# Mutational analysis of a minibinder against ComK

The target is competence protein ComK from Halolactibacillus.

Target sequence: MHINTLPHYLISHKTLYLEQSFDPRSETIIEETHASYTCLQPMTTILEQTCLSFGSTVAGRKKSMQKIFNLNQTPIFPISPHHDLYCFQTHSPRMDHCVFIMTTHLTHYTACADGITFHFNSGRAKHVQMTNTRVEKIMALLSLYQLYFKNTHPIKRTLYV

Starting binder sequence: MTAKEIEELADFVYAVFTDMKQYVEDNYGKKDPEGADRAIAALDDTENEIYIVLLQMVLELPDNQ

Co-folded model of the target and the binder:
């Protein structure tokens, strides 16, 4: 079974999740709707490069979120709110079992004895060792960010002139 | 309140404010577009203030991860 190893990767509408690779020849495992890859870049580098492709930095985006919402930290990262492109981290990115989950294709989650299974509309699923309390908190935060950014689109009314 | 309850309240807020903005558009959007825009902007601002408070309430909930 061969998985292509990429020198770099940008998160896209096809991306389902990223996780740390334990193979010393790669840093990140990438799952897309219809493909799997490994990548030489760490997950945090992939996120930074993706934000740069949208014209911002991770640090600049975090600073904006802090100013708008008076936040210190949040597990939700809006990569491009206008395209409804968010990710969330299941744990601190320093932890081996942290997964960056993209919300575009996420339909629901199910709780089981040892964690949470995230289900995507492609039929793929990802099991993560995390608490029901944490996933409920993440989903509520995501919903609120989505509602907020949907309302703040500056050109909604002027398109009807 | 739990995270789920806060999320349900946010959905309710969205539905109510959507109806209020639709009323303004339907009744004043052509007749007084400048006034309708000001009213909708005020509704958007108020709605967003509610989401910011609800988001802060969720962040204050215990997180055992």
């Amino acid at each position: 079974m061969h998985i292509n190893t990429l020198p770099h990767y940008l998160i896209s509408h096809k991306t389902l999740y990223l996780e740390q690779s334990f193979d010393p020849r790669s840093e990140t495992i990438i799952e897309e709707t219809h493909a799997s890859y490994t990548c030489l870049q760490p997950m945090t580098t992939i996120l930074e490069q993706t934000c740069l492709s949208f014209g911002s930095t991770v640090a600049g985006r975090k600073k904006s979120m802090q100013k708008i919402f008076n936040l210190n930290q949040t597990p939700i990262f809006p990569i491009s709110p206008h395209h409804d492109l968010y990710c969330f981290q299941t744990h601190s990115p320093r932890m081996d079992h942290c997964v960056f989950i993209m919300t575009t294709h996420l339909t629901h989650y199910t709780a089981c004895a040892d964690g949470i299974t995230f289900h995507f509309n492609s039929g793929r699923a990802k099991h993560v060792q995390m608490t029901n309390t944490r996933v409920e908190k993440i989903m509520a935060l995501l919903s609120l960010y989505q509602l907020y950014f949907k309302n703040t689109h500056p050109i909604k009314r002027t398109l009807y002139v | 309140m739990t995270a789920k309850e806060i999320e349900e309240l946010a959905d309710f807020v969205y539905a109510v404010f959507t109806d209020m903005k639709q009323y303004v558009e339907d009744n004043y959007g052509k007749k007084d577009p400048e006034g309708a825009d000001r009213a909708i902007a005020a509704l958007d601002d108020t709605e967003n203030e509610i989401y910011i408070v609800l988001l802060q309430m969720v962040l204050e909930l215990p997180d055992n991860q």

All structures and binding effects described here are computed predictions, not measurements.

## Round 1: A3H/A10F

In the A3H/A10F variant, the predicted interaction with the target is greatly weakened relative to the starting design. Both alanines lie in binder helix 1, A3 against target E136 and K137, and A10 against target L144. Larger rings may not fit there, but the variant cannot be placed reliably on the target, so its contacts are unknown. The starting design remains the parent, the best design so far.

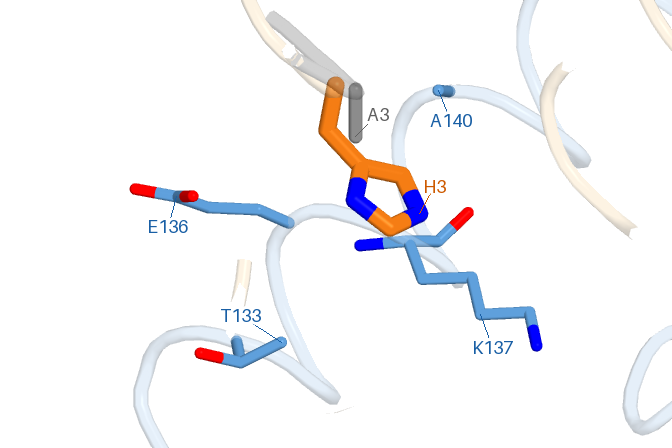
A3H, overlaid on the parent's pose, with the old side chain in gray, the new one in orange and target T133, E136, K137 and A140 in blue. These views use one predicted model apiece and draw its polar contacts as dashes; the discussion ignores those that don't recur across predictions.

## Round 2: L59M

With L59M, the predicted affinity of the binder rises. In helix 2, methionine keeps the leucine's packing against target L71 and L141 and its backbone hydrogen bond to K137, and also reaches target T74. The longer, flexible side chain probably fits this largely nonpolar patch better. This variant becomes the parent.

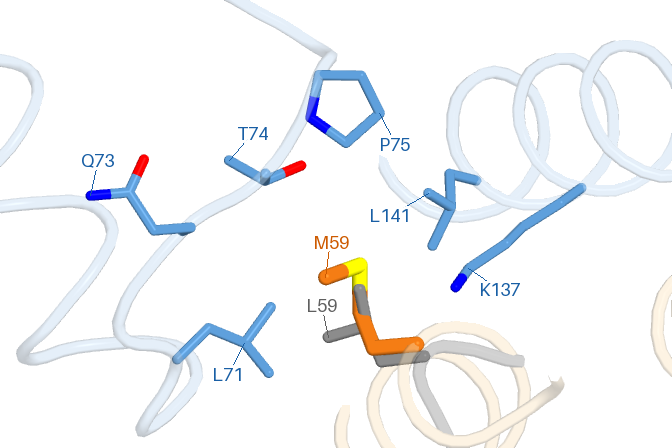
L59M beside target L71, T74, P75, K137 and L141.

## Round 3: D44Y/V58M

The D44Y/V58M variant's affinity is estimated to be lower than the parent's. In helix 2, D44 only grazes target N151, whereas tyrosine lies against N151, T152 and H153. Methionine at binder position 58 trades target K137 for L144, while binder A10 and Y51 lose contact with L144. The added bulk may disturb neighboring packing, although neither mutation can be blamed alone.

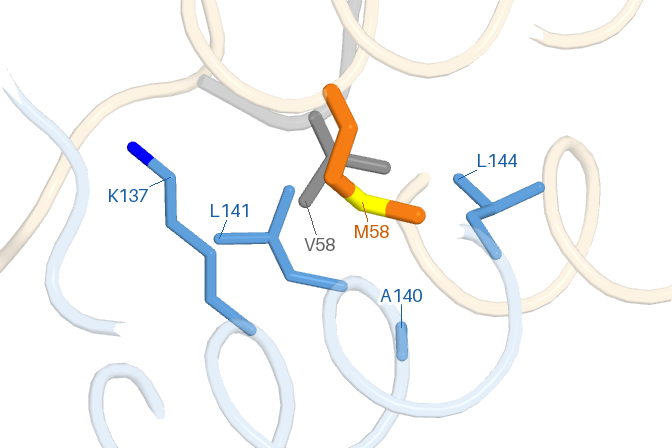
V58M with target K137, A140, L141 and L144.

## Round 4: L55I/V58W

When L55I/V58W is introduced into the parent, predicted binding declines. In helix 2, I55 retains the leucine's hydrophobic partners. W58 gives up target A140, reaches P75 and forms a hydrogen bond to the K137 backbone. Binder A10 and Y51 again lose target L144, which suggests that a large residue at position 58 unsettles the surrounding interface.

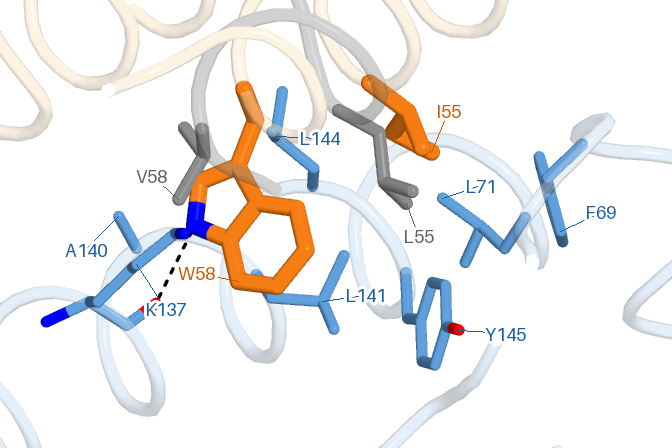
L55I/V58W among target F69, L71, K137, A140, L141, L144 and Y145.

## Round 5: D44H

In the D44H variant, the modelled interaction is weakened. Histidine replaces the aspartate's marginal contact with backbone and side-chain hydrogen bonds to target N151, so the contacts do not explain the loss. One possibility is that accommodating the ring costs more than these bonds return.

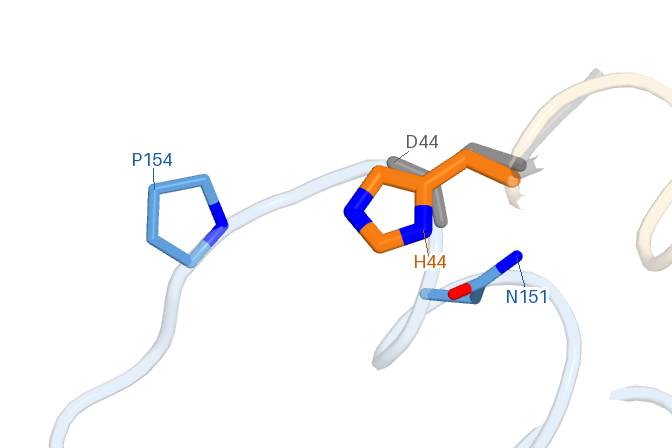
D44H near target N151 and P154.

## Round 6: D44N/D63K

With D44N/D63K, predicted affinity stays about where it was. Asparagine, like the similarly sized aspartate, only brushes target N151. In the binder's C-terminal loop, K63 loses the salt bridge to target R134 and the packing against K137, and binder L61 loses its backbone hydrogen bond to K137. These loop contacts appear to contribute little, unless the mutations offset each other. The parent is retained.

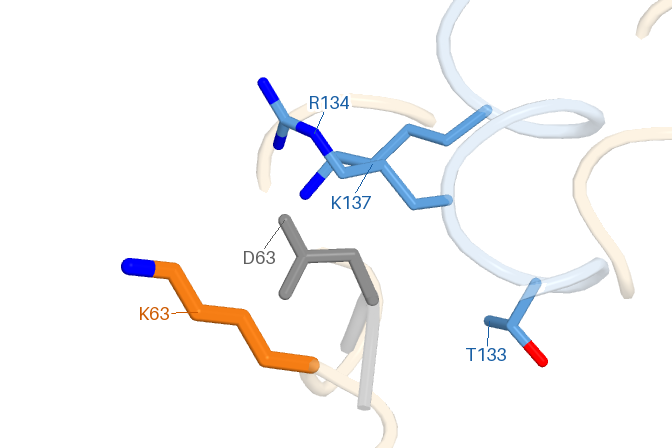
D63K with target T133, R134 and K137.

## Round 7: D44S/L55I

The D44S/L55I variant's affinity is estimated to be higher than the parent's. S44 forms backbone and side-chain hydrogen bonds to target N151, as histidine does, but with far less bulk. I55 keeps target F69, L144 and Y145 while releasing L71 and L141, and binder Y51 shifts from target L144 to Y148. A better fit at either position could account for the gain, and both mutations are carried forward.

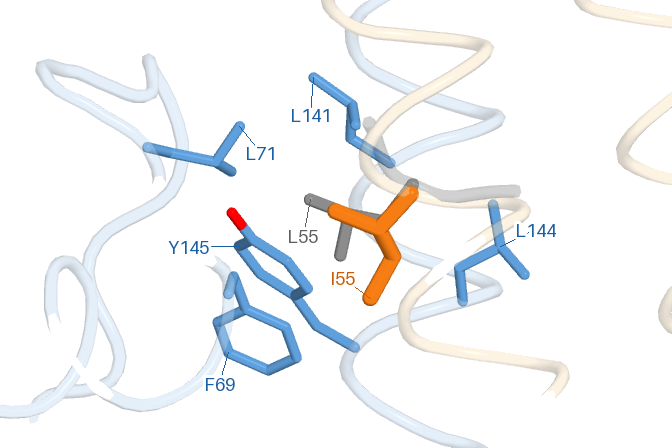
L55I among target F69, L71, L141, L144 and Y145.

## Round 8: I6V

When I6V is introduced into the parent, predicted binding holds steady. Both isoleucine and valine at this helix 1 position make only glancing contact with target L144, so shortening the side chain probably removes little from the interface. The mutation is not kept.

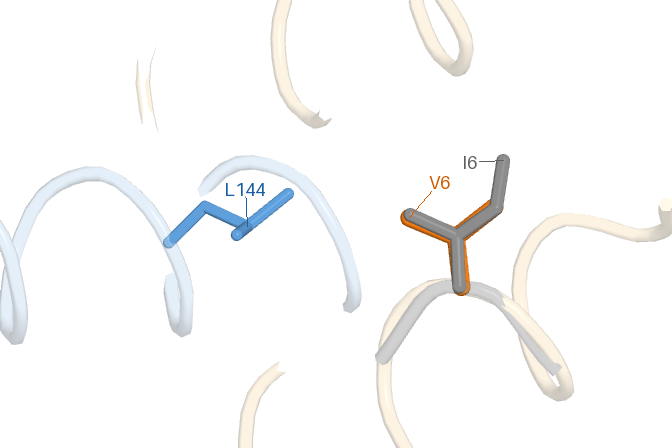
I6V near target L144.

## Round 9: E7L

In the E7L variant, the computed interaction is preserved. E7 in helix 1 rests against target A140 and S143. Leucine keeps only S143, and binder A10 loses target L144. The negative charge seems dispensable, but a nonpolar side chain of similar size offers no evident advantage, and the parent is unchanged.

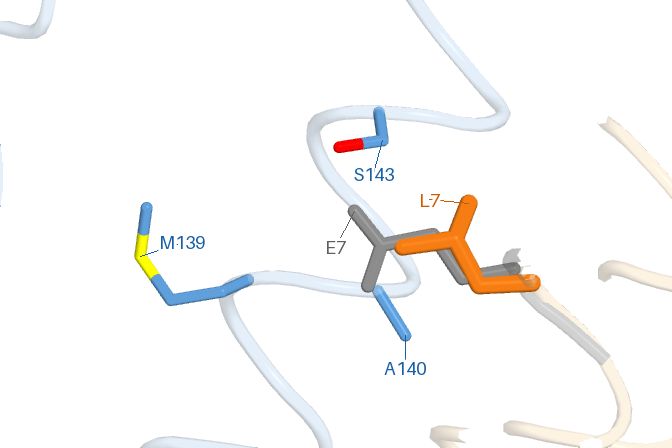
E7L beside target M139, A140 and S143.

## Round 10: Y14K

With Y14K, the expected affinity rises. Lysine in helix 1 lies against target L147 as tyrosine does, presumably through its aliphatic stem, and binder K4 gains contact with target E136. An aromatic ring thus appears unnecessary here, although these small changes do not clearly explain the gain. Y14K joins the parent.

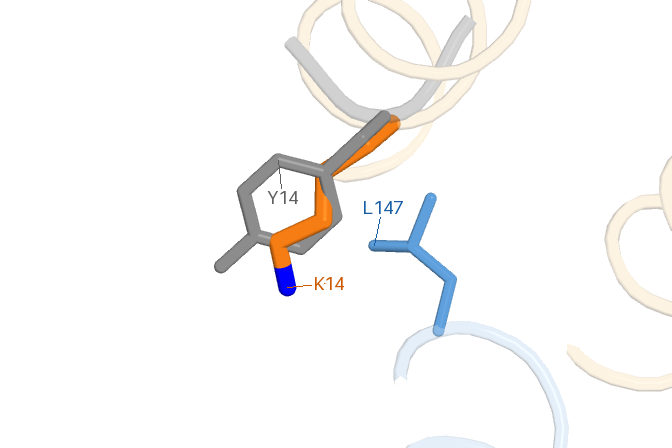
Y14K beside target L147.

## Round 11: A3N/D37Q

The A3N/D37Q variant's affinity is estimated to be close to the parent's. N3 extends the alanine's contact with target E136 to K137 and A140. In helix 2, Q37 loses the aspartate's salt bridge and other contacts with target R157, while binder K4 and E7 release target E136 and S143, respectively. The gains and losses may cancel, or each may be minor. Neither mutation is kept.

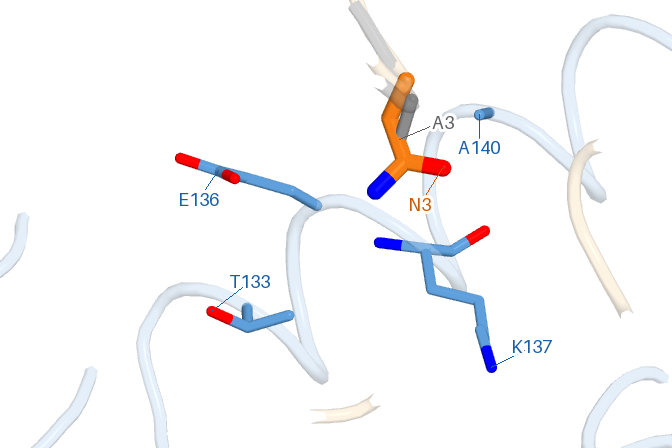
A3N with target T133, E136, K137 and A140.

## Round 12: P33V/N48Y

When P33V/N48Y is introduced into the parent, predicted binding declines sharply. Both positions are in helix 2, where V33 loses only a faint contact with target R157. N48 hydrogen-bonds to target N151 and T152, whereas tyrosine bonds to Y148 and leaves N151. Binder S44 also loses its bonds to N151, although K14 gains one. Disruption of this polar network is the likelier cause, but the pair does not isolate it.

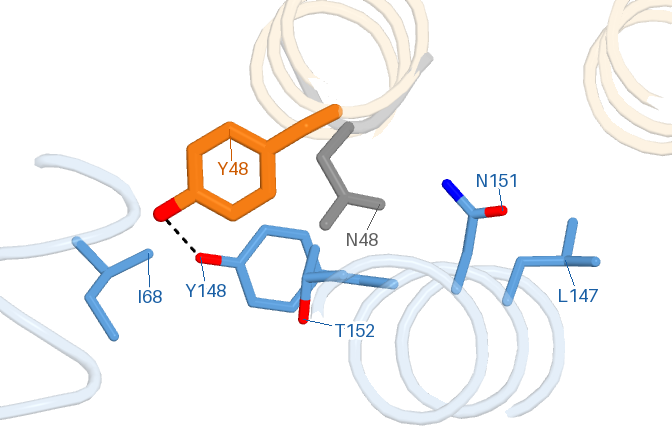
N48Y among target I68, L147, Y148, N151 and T152.

## Round 13: E7W/V58S

In the E7W/V58S variant, the predicted interaction is much weaker. W7 retains the glutamate's contacts with target A140 and S143. S58 keeps target L141 but loses the valine's packing against K137 and A140, and binder A10 parts from target L144. A small polar residue probably leaves the valine's site underfilled, though the bulky tryptophan may also contribute.

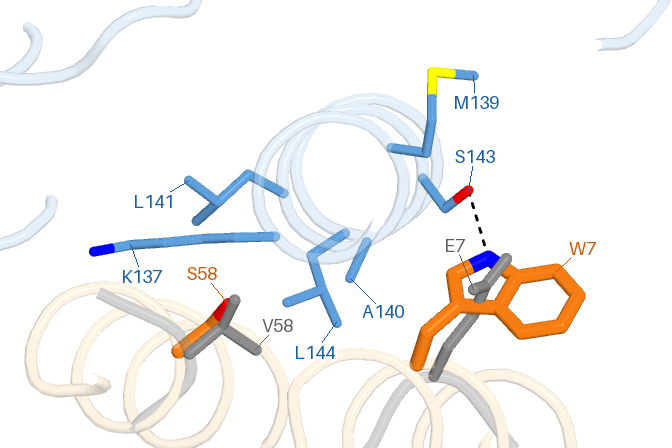
E7W/V58S with target K137, A140, L141, S143 and L144.

## Round 14: E7A/A10G

With E7A/A10G, the modelled affinity rises. A7 keeps target A140 but loses the hydrogen bond to S143, and G10 only skims target L144 and L147, where alanine sits against L144. Binder A3 and K4 also lose target E136. These losses do not explain the improvement, but smaller residues may let helix 1 settle with less strain. Both mutations enter the parent.

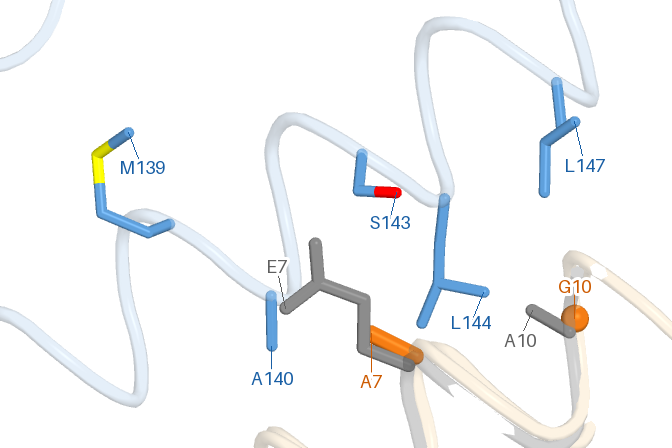
E7A/A10G facing target M139, A140, S143, L144 and L147.

## Round 15: N48K

The N48K variant's affinity is estimated to be far lower than the parent's. Lysine loses the asparagine's packing against target Y148 and its hydrogen bond to N151, making only slight contact with N151 and T152. Binder K21 and S44 lose their bonds to N151 as well. This single mutation supports the inference that the short amide of N48 organizes the surrounding polar network.

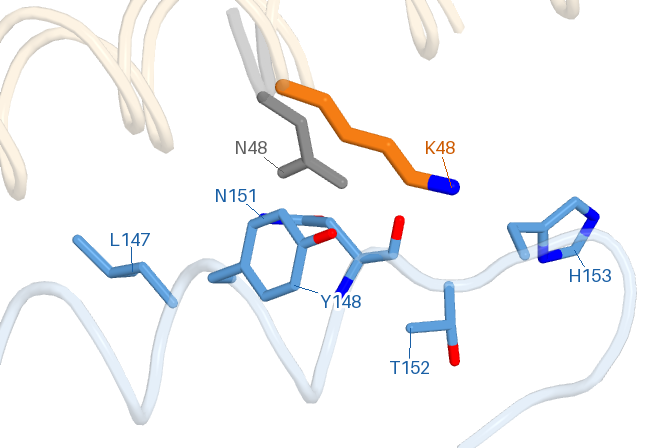
N48K near target Y148, N151, T152 and H153.

## Round 16: E25Q/S44A

When E25Q/S44A is introduced into the parent, computed binding holds steady. Neither glutamate nor glutamine at position 25 in helix 1 has a persistent target partner. A44 retains the serine's backbone hydrogen bond to target N151, suggesting that small size matters more here than the hydroxyl. The parent is retained.

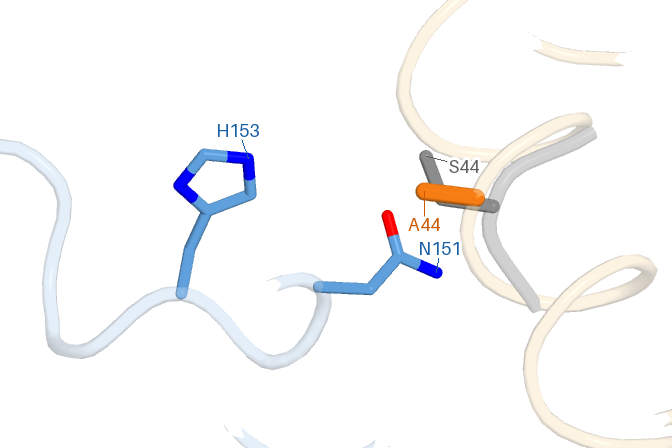
S44A beside target N151 and H153.

## Round 17: A7G

In the A7G variant, the predicted interaction is preserved. Glycine gives up the alanine's contact with target A140 and only grazes L144, while binder D63 loses target K137. The methyl group at position 7 appears to add little. The mutation is not adopted.

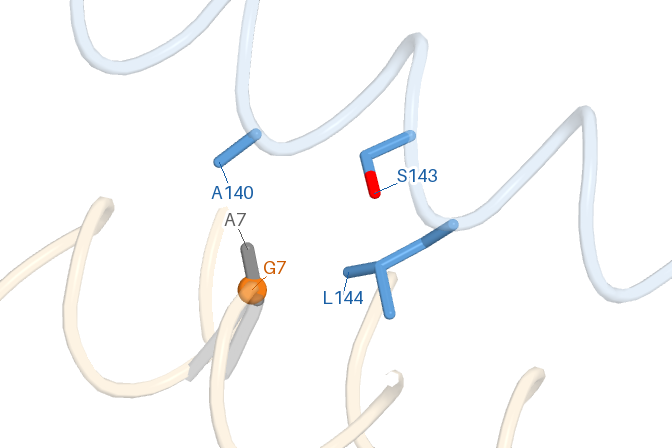
A7G with target A140, S143 and L144.

## Final design and target preferences

The best design is the round 14 variant, which carries E7A/A10G/Y14K/D44S/L55I/L59M. It is predicted to bind far better than the starting design, and its interface is modelled with confidence.

Final binder sequence: MTAKEIAELGDFVKAVFTDMKQYVEDNYGKKDPEGADRAIAALSDTENEIYIVLIQMVMELPDNQ

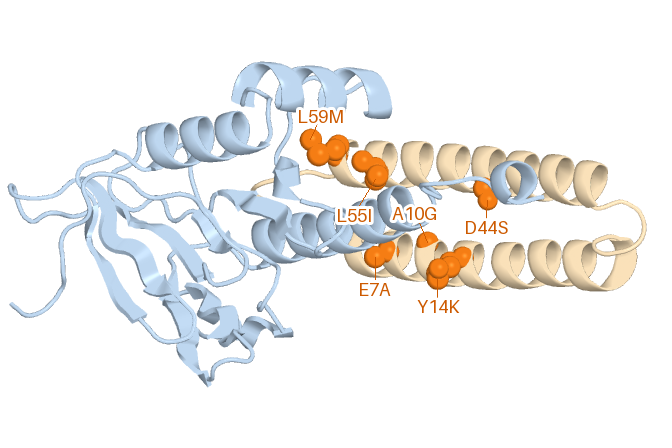
The final complex, with the target in pale blue, the binder in pale orange and side chains that differ from the start as orange spheres.

The predictions favor a hydrophobic face on binder helix 2, where Y51, I52, L54, I55, V58 and M59 cover target F69, L71, A140, L141, L144, Y145, L147 and Y148. Methionine is preferred to leucine at position 59. Valine appears well sized for position 58, since variants with methionine, tryptophan or serine all fare worse, though each carries a second mutation. Positions 51, 52 and 54 are not varied, so their roles rest on modelled contacts alone.

Beside this face, the predictions favor an intact polar network in which binder K21, E47, N48 and the backbone of residue 44 hydrogen-bond to target N151. Asparagine is favored at position 48, and serine or alanine at position 44. On helix 1, the preferred combination is small residues at positions 7 and 10 and lysine at position 14. Peripheral salt bridges to target R134 and R157 appear dispensable. The changes to avoid are replacing N48, placing a ring at position 44, moving far from valine's size at position 58, and putting rings at positions 3 and 10 together.